A nanobody against an archaeal exosome subunit, one change at a time

Target, an exosome subunit from Euryarchaeota: MFHWLEVRAFCHATEDEEKVVAAMRTVLPEGEIRREKLGGHFGNPIVSLVARTERAADIRAVWCRLAQALGRDEILRGVAARLDEDAVFHMRLDKQRAFGGELTPAAEGDVIDVRAKVAAYPKKPEVVGRVFREFVEAL

Starting nanobody, numbered straight along the chain: QVQLQESGGGLVQPGGSLRLSCAASGSISSNSIVGWYRQAPGKQREPVAISLTEDITEYAEPVKGRFTISRDNAQNKVYLQMNSLKPEDTAVYYCWLKKIGSRPESWGQGTQVTVSS

In silico complex, binder last:
């Protein structure tokens, strides 16, 4: 159903990286987190943190957790707007509320970005959207 | 590899404005970090403005309040609005893109900005 799922967050110089990682692990509890230091050229480094999985069971578990926290209707609301041209679905969560253990949708800004590559053929928006909707409805 | 093409450079008087554009040959997405660097003659290339997302930007101290980076992901474009230009801003400006998880980074060929009376 999916080729991969990633969880990305930025850790600003004023933030506790362990707390950012813990918030990411609420979504994807296992797997390697790749860490990349950015923005050091401005004196206030920002760290990019990416957790990734290609395991179908892990990806399903993430969607089950999100469905329990947000509801299937929230995940399915505006699917076309959340799918990009590469068949990647984006679910963005409020990073600050996630520090307190609350999973809440966010549109843009400083978010926990959950990205999943939908396995669909052909890769047309209507096909990808249908495959994703069927998956979420069957959770 | 994404190819980047800058435009909009030129000669401008102190206090003037320029808008630099950067066209990307591939997709710019929320997983793309984009930015502008500059290099004055005889100096090291230095970062000017970085857009981590459409809403999260960082600027070098000498340009804060004068320069604004923006991006148009739908058009695969990155912009740098430069206001209140000073002779010290004279440099070749380079567009820069980094896609997390794909490859390290891409650079444009540069566009000359000259601020002189």
């Amino acid at each position: 159903m999916f080729h991969w799922l990633e969880v990305r967050a930025f850790c600003h110089a004023t933030e506790d990286e362990e707390k950012v990682v813990a918030a990411m692990r609420t979504v994807l509890p296992e797997g390697e987190i790749r860490r990349e230091k950015l923005g050091g050229h401005f004196g206030n480094p920002i760290v990019s943190l990416v957790a990734r999985t290609e395991r179908a069971a892990d990806i399903r578990a993430v969607w089950c957790r999100l469905a329990q926290a947000l509801g299937r209707d929230e995940i399915l609301r505006g699917v076309a707007a959340r799918l990009d041209e590469d068949a990647v679905f984006h679910m963005r969560l409020d990073k600050q509320r996630a520090f307190g253990g609350e999973l809440t949708p966010a549109a843009e800004g400083d978010v926990i970005d959950v990205r999943a590559k939908v396995a669909a053929y052909p890769k047309k928006p209507e096909v990808v959207g249908r495959v994703f909707r069927e998956f979420v409805e069957a959770l | 590899q994404v190819q980047l093409q800058e435009s909009g450079g030129g000669l401008v008087q102190p206090g003037g404005s320029l808008r630099l554009s950067c066209a990307a040959s591939g997709s710019i997405s929320s997983n793309s970090i984009v930015g502008w660097y500059r290099q004055a003659p005889g100096k090291q290339r230095e970062p000017v403005a970085i857009s981590l997302t459409e809403d999260i930007t960082e600027y070098a101290e000498p340009v804060k309040g004068r320069f604004t980076i923006s991006r148009d992901n739908a058009q695969n474009k990155v912009y740098l609005q430069m206001n209140s230009l000073k002779p010290e801003d004279t440099a070749v400006y380079y567009c820069w893109l980094k896609k997390i998880g794909s490859r390290p980074e891409s650079w444009g060929q540069g566009t000359q900005v000259t601020v002189s009376s």

Every structure and every outcome below is a prediction model's view of the interface; none of it was measured in a lab.

1. Here's what isoleucine 56 to tyrosine does to this binder: it raises the predicted affinity. Position 56 is in CDR2. In the starting design, Ile56 rests against the target's Gly109 and Asp110. Tyr56 keeps both neighbors, reaches the target's Phe10 and His12 as well, and hydrogen-bonds to His12. Next door, the backbone of the binder's Asp55 now hydrogen-bonds with the backbone of Gly109. A likely reason for the gain is that tyrosine offers both an aromatic ring and a polar hydroxyl, where isoleucine has only a small greasy side chain. Tyr56 goes into the template.

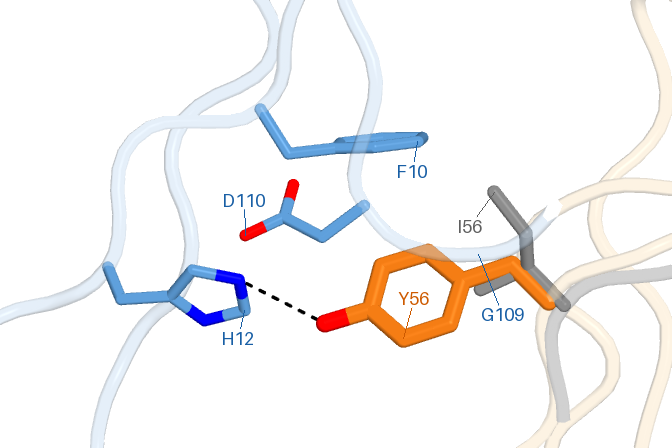
Isoleucine 56 to tyrosine, with the old side chain in gray, the new one in orange and the target's Phe10, His12, Gly109 and Asp110 in blue. In every panel, a dashed line is a polar contact in that particular model; the description keeps to bonds found in a majority of the models.

2. Predicted affinity for the glutamate 58 to lysine variant goes up. Position 58 is also in CDR2, and the change swaps a negative charge for a positive one. The listed contact hardly notices: Glu58 lies against the target's Phe42, and so does Lys58. Elsewhere, the binder's Asn31 loses a hydrogen bond to the target's Arg115, which should hurt if anything. The contacts therefore don't explain the gain. Lys58 joins Tyr56 in the template.

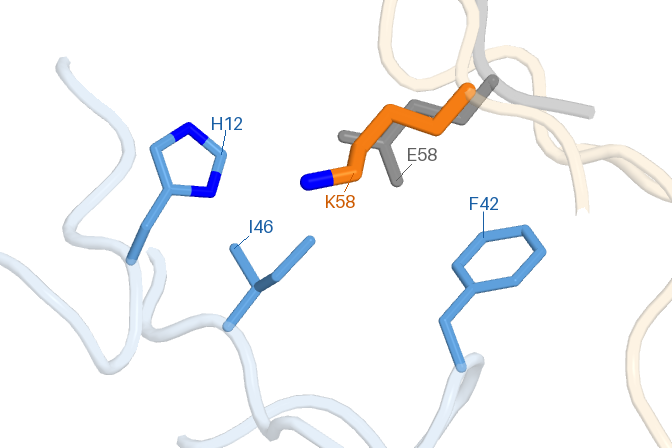
Glutamate 58 to lysine, near the target's His12, Phe42 and Ile46.

3. Carrying leucine 52 to tryptophan and threonine 53 to serine, the binder forms an interaction with the target that is modelled as far weaker than that of the template. Both residues are in CDR2. In the template, Leu52 sits against the target's Phe10 and Ile46, and Thr53 also touches Phe10. With the two changes in place, the model can't settle on a trustworthy placement for either residue, so there are no new contacts to compare. Tryptophan is much larger than leucine and may not fit in the same space, but the changes came together and neither can be blamed alone. The template keeps Leu52 and Thr53.

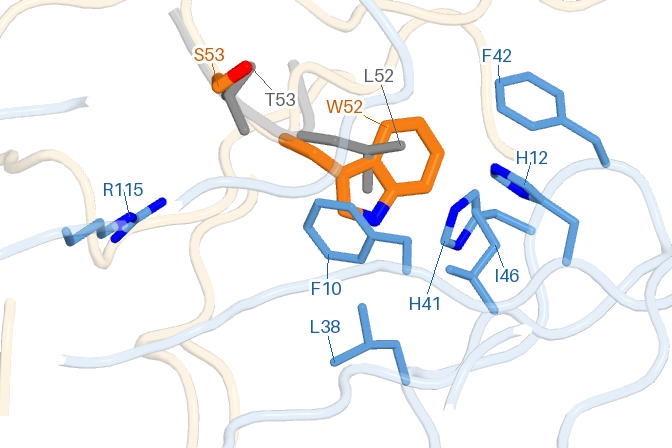
Leucine 52 to tryptophan and threonine 53 to serine, near the target's Phe10, His12, Leu38, His41, Phe42, Ile46 and Arg115.

4. Tyrosine 56 to isoleucine may render the binder, relative to the template, far less potent at binding the target, according to the model. This undoes the change of round 1, now with Lys58 present. Ile56 still touches the target's Gly109 and Asp110, but the contacts with Phe10 and His12 are gone, along with the hydrogen bond to His12. Neighboring Asp55 loses a salt bridge with the target's Arg92 and its backbone hydrogen bond with Gly109. Lys58 picks up a contact with the target's Ile46, which evidently doesn't compensate. Again the simplest inference is that this spot favors tyrosine's ring and hydroxyl. The template keeps Tyr56.

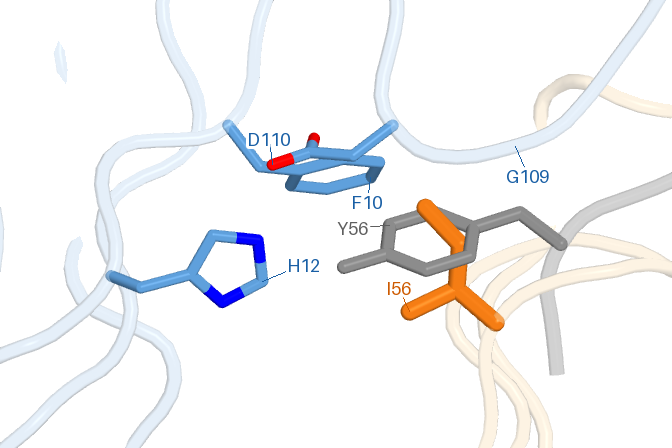
Tyrosine 56 to isoleucine, near the target's Phe10, His12, Gly109 and Asp110.

5. Against the target, the variant with asparagine 31 to serine and isoleucine 100 to proline is predicted to perform worse than the template. Position 31 is in CDR1 and position 100 in CDR3. The side chain of Asn31 hydrogen-bonds to the target's Arg8; Ser31 does so only through its backbone, though it also leans on Arg115. Ile100 rests against the target's Phe10, while Pro100 has no lasting contact. The surroundings shift too: Ser30 gains a hydrogen bond to the target's His90, and Lys58 trades Phe42 for Ile46, but Leu52 leaves Ile46 and Asp55 loses its backbone bond with Gly109. The lost contact at position 100 may contribute, though the pair can't be separated. The template keeps Asn31 and Ile100.

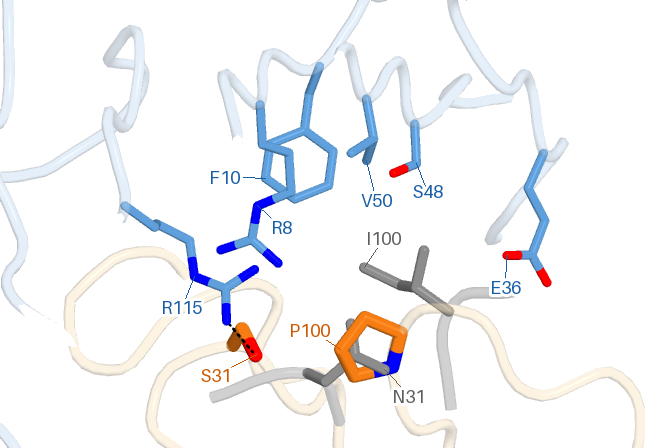
Asparagine 31 to serine and isoleucine 100 to proline, near the target's Arg8, Phe10, Glu36, Ser48, Val50 and Arg115.

6. Here's what serine 29 to threonine and glycine 101 to phenylalanine do to this binder: together, they raise the predicted affinity. Position 29, in CDR1, has no lasting contact with the target before or after. Position 101, in CDR3, is different. Gly101 has no side chain to offer and only hydrogen-bonds to the target's Glu36 through its backbone. Phe101 keeps that bond and lays its ring against Arg34, Arg35, Glu36 and Val50 of the target. That new surface is the likelier source of the gain, although this round alone doesn't prove it. Thr29 and Phe101 both enter the template.

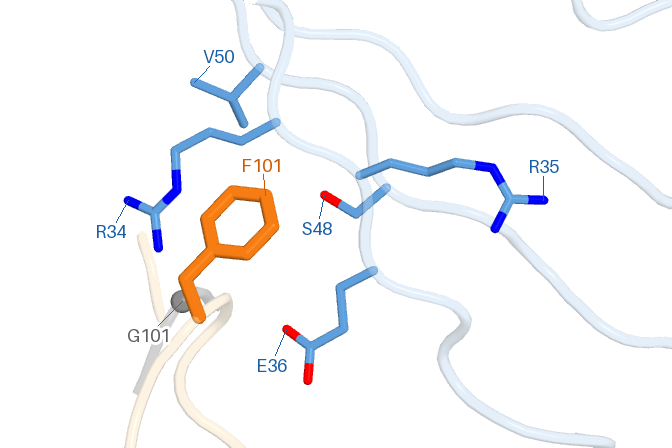
Glycine 101 to phenylalanine, near the target's Arg34, Arg35, Glu36, Ser48 and Val50.

7. Predicted affinity for the phenylalanine 101 to valine variant goes down, and by a wide margin. Here position 101 changes alone. In the template, Phe101 covers the target's Arg34, Arg35, Glu36 and Val50; for Val101, the model gives no placement it trusts. Valine is greasy too, but smaller and without a ring, so it probably can't cover the same patch. The template keeps Phe101.

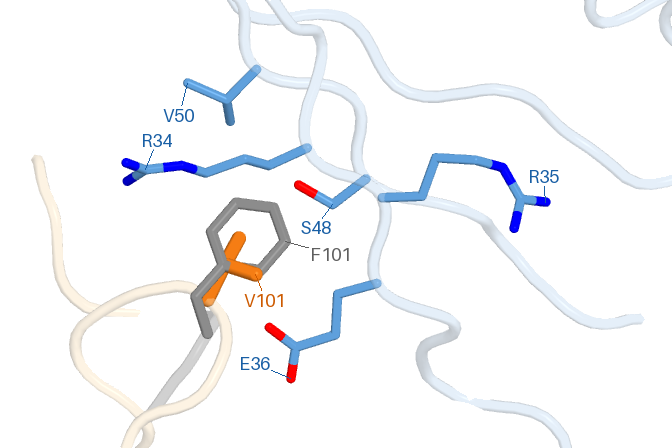
Phenylalanine 101 to valine, near the target's Arg34, Arg35, Glu36, Ser48 and Val50.

8. Carrying asparagine 31 to aspartate and arginine 103 to proline, the binder forms an interaction with the target that is predicted to be stronger than that of the template. In CDR1, Asn31 makes a hydrogen bond to the target's Arg8. Asp31 instead forms salt bridges with both Arg8 and Arg115. Position 103, in CDR3, has no lasting contact with the target either way. A negative charge between two positive ones is a sensible reason for the gain, but proline 103 came along and its share is unknown. Asp31 and Pro103 both enter the template.

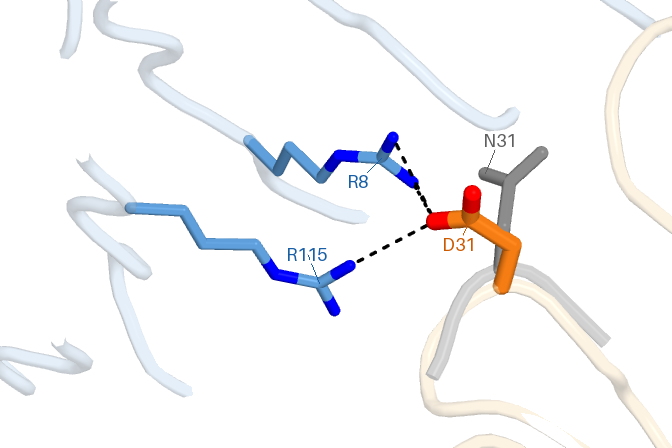
Asparagine 31 to aspartate, near the target's Arg8 and Arg115.

9. Tyrosine 56 to histidine and isoleucine 100 to tyrosine may render the binder, relative to the template, far less potent at binding the target, as computed. His56 still touches the target's Gly109 and Asp110, and its side chain hydrogen-bonds to the backbone of Gly109, but it no longer reaches Phe10 or His12. Tyr100 actually gains neighbors: Ile100 now rests on the target's Ser48 alone, while Tyr100 meets Phe10, Leu38 and Ser48. Extra contacts at position 100 don't rescue the design. The loss at position 56 may be the cause, but the two changes aren't separated. The template keeps Tyr56 and Ile100.

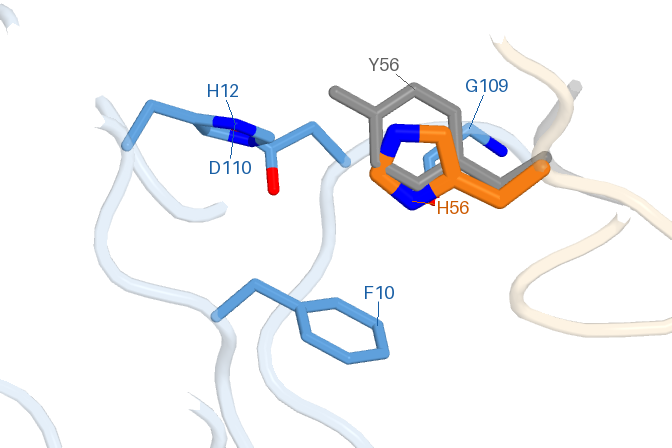
Tyrosine 56 to histidine, near the target's Phe10, His12, Gly109 and Asp110.

10. Against the target, the phenylalanine 101 to tryptophan variant is predicted to perform far worse than the template. The contact list is no help here: Trp101 touches the same Arg34, Arg35, Glu36 and Val50 of the target as Phe101, and keeps the backbone hydrogen bond to Glu36. Tryptophan is bulkier, so crowding is possible, but the contacts don't show it. The template keeps Phe101.

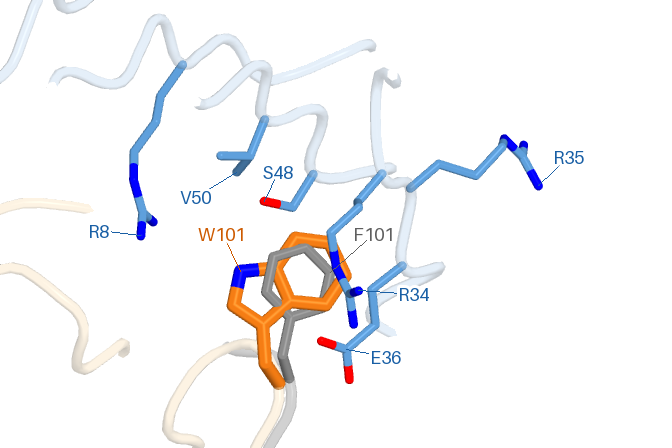
Phenylalanine 101 to tryptophan, near the target's Arg8, Arg34, Arg35, Glu36, Ser48 and Val50.

11. Here's what tyrosine 56 to leucine and lysine 58 to glutamate do to this binder: together, they lower the predicted affinity sharply. Leu56 keeps the target's Gly109 and Asp110 but gives up Phe10, His12 and the hydrogen bond to His12. Glu58 stays against Phe42 and makes its own hydrogen bond to His12. Around them, Ile100 gains Phe10, while Thr53 loses it and Asp55 loses its backbone bond with Gly109. Leucine's lack of a ring and hydroxyl probably matters, though the share of each change is open. The template keeps Tyr56 and Lys58.

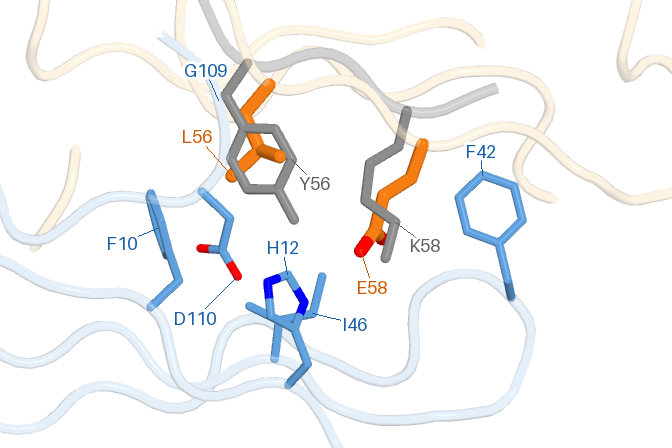
Tyrosine 56 to leucine and lysine 58 to glutamate, near the target's Phe10, His12, Phe42, Ile46, Gly109 and Asp110.

12. Predicted affinity for the aspartate 31 to tyrosine variant goes down. Asp31 forms salt bridges with the target's Arg8 and Arg115. Tyr31 rests against Arg8 and Glu6 and hydrogen-bonds to Glu6, so it isn't idle, but it has no negative charge to offer the two arginines. That missing charge is the likely reason for the drop. The template keeps Asp31.

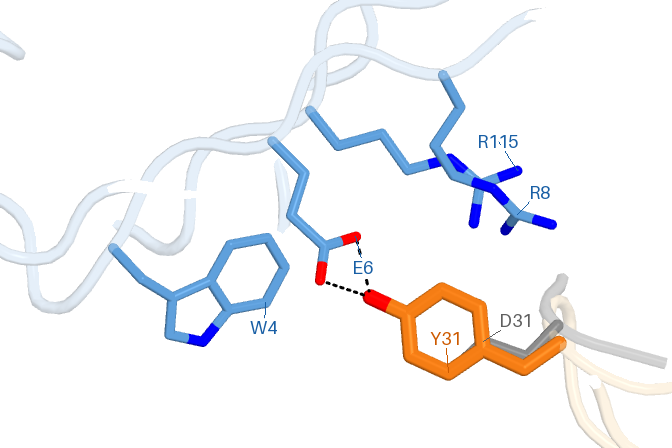
Aspartate 31 to tyrosine, near the target's Trp4, Glu6, Arg8 and Arg115.

13. Carrying isoleucine 50 to leucine and lysine 98 to leucine, the binder forms an interaction with the target that is modelled as far weaker than that of the template. In CDR2, Leu50 touches the target's Phe42 just as Ile50 does. In CDR3, Lys98 holds a salt bridge with the target's Glu36, while Leu98 merely grazes Glu36 and Leu38. Two contacts with the target's His41 also vanish: a hydrogen bond from Tyr37 and the packing of Trp96. Leucine can't replace lysine's charge, which may explain much of the loss, but the changes were made together. The template keeps Ile50 and Lys98.

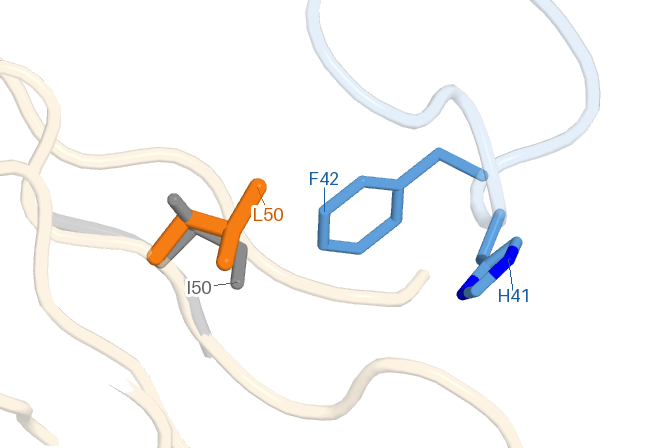
Isoleucine 50 to leucine, near the target's His41 and Phe42.

14. Isoleucine 100 to serine and phenylalanine 101 to aspartate may render the binder, relative to the template, far less potent at binding the target, in the model's view. Ser100 swaps the contact with the target's Ser48 for a hydrogen bond to Arg115. Asp101 has no lasting contact at all, so everything Phe101 covered is exposed. In CDR1, Ser30 trades its hydrogen bonds to Arg115 for one to His90; Asp31 loses its salt bridge with Arg8, keeping a backbone hydrogen bond to Arg8 and a contact with Arg115. Losing the aromatic ring is a plausible reason, with the serine's part unresolved. The template keeps Ile100 and Phe101.

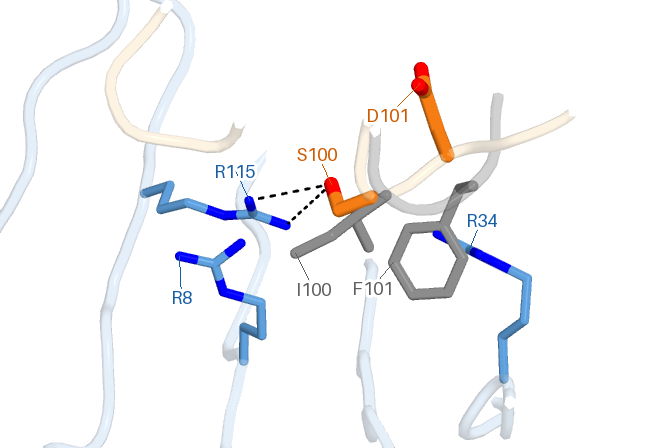
Isoleucine 100 to serine and phenylalanine 101 to aspartate, near the target's Arg8, Arg34 and Arg115.

15. Against the target, the variant with aspartate 31 to asparagine and tyrosine 56 to leucine is predicted to perform worse than the template. Asn31 falls back to a hydrogen bond with the target's Arg8 in place of the salt bridges. Leu56 holds on to Phe10, Gly109 and Asp110 but loses His12. Ser30 also loses its side-chain hydrogen bond to Arg115, and Asp55 its backbone bond with Gly109. Lost charge and lost polarity both fit the result, and their shares can't be told apart. The template keeps Asp31 and Tyr56.

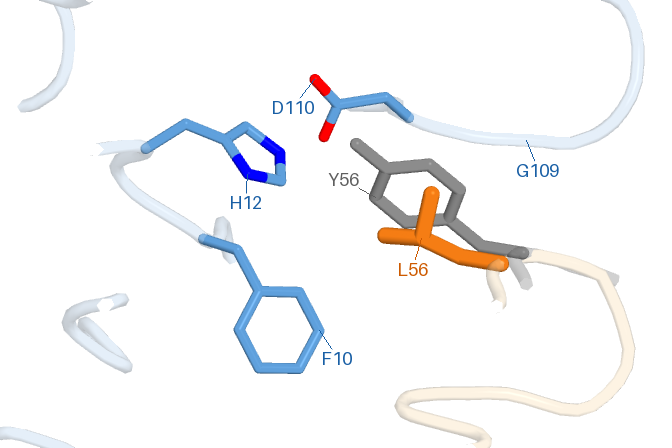
Tyrosine 56 to leucine, near the target's Phe10, His12, Gly109 and Asp110.

The best design overall is therefore the one from round 8, with Thr29, Asp31, Tyr56, Lys58, Phe101 and Pro103. It is predicted to bind far better than the starting nanobody, though the model is only moderately confident in its interface.

Final design: QVQLQESGGGLVQPGGSLRLSCAASGSITSDSIVGWYRQAPGKQREPVAISLTEDYTKYAEPVKGRFTISRDNAQNKVYLQMNSLKPEDTAVYYCWLKKIFSPPESWGQGTQVTVSS

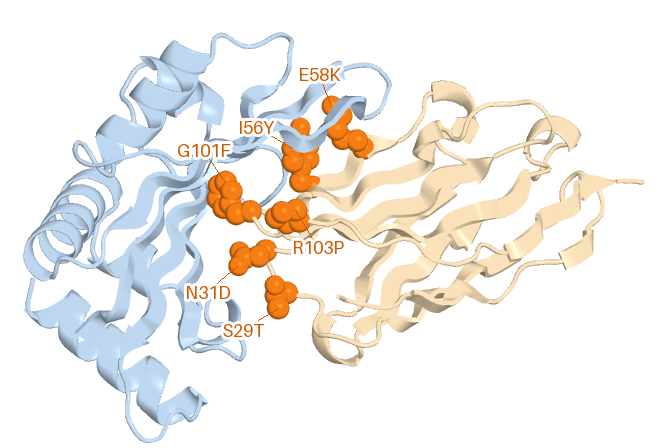
The whole final complex, with the target in pale blue, the binder in pale orange and the side chains that differ from the start shown as orange spheres.

What this target wants from a binder, as far as the predictions go, comes down to a few positions. At 56, facing the target's Phe10, His12, Gly109 and Asp110, they favor tyrosine. Isoleucine is worse on its own, and histidine and leucine appear only in variants that fall. At 101, against Arg34, Arg35, Glu36 and Val50, they favor phenylalanine: valine and tryptophan each fail alone, so neither a smaller greasy residue nor a larger ring is a safe substitute. Aspartate fails there too, alongside another change.

At 31, between Arg8 and Arg115, a negative charge looks best. Tyrosine is worse alone; the evidence against asparagine and serine is less clean, because other changes came with them. At 58, lysine beats glutamate, for reasons the contacts don't reveal. At 98, keeping lysine opposite Glu36 seems prudent, and so does keeping Leu52 and Thr53 near Phe10, though those lessons rest on paired changes. Replacing Ile100 with proline, tyrosine or serine never helps, but always in company. Finally, adding contacts or matching the old ones isn't enough to expect a better binder, as Tyr100 and Trp101 both show.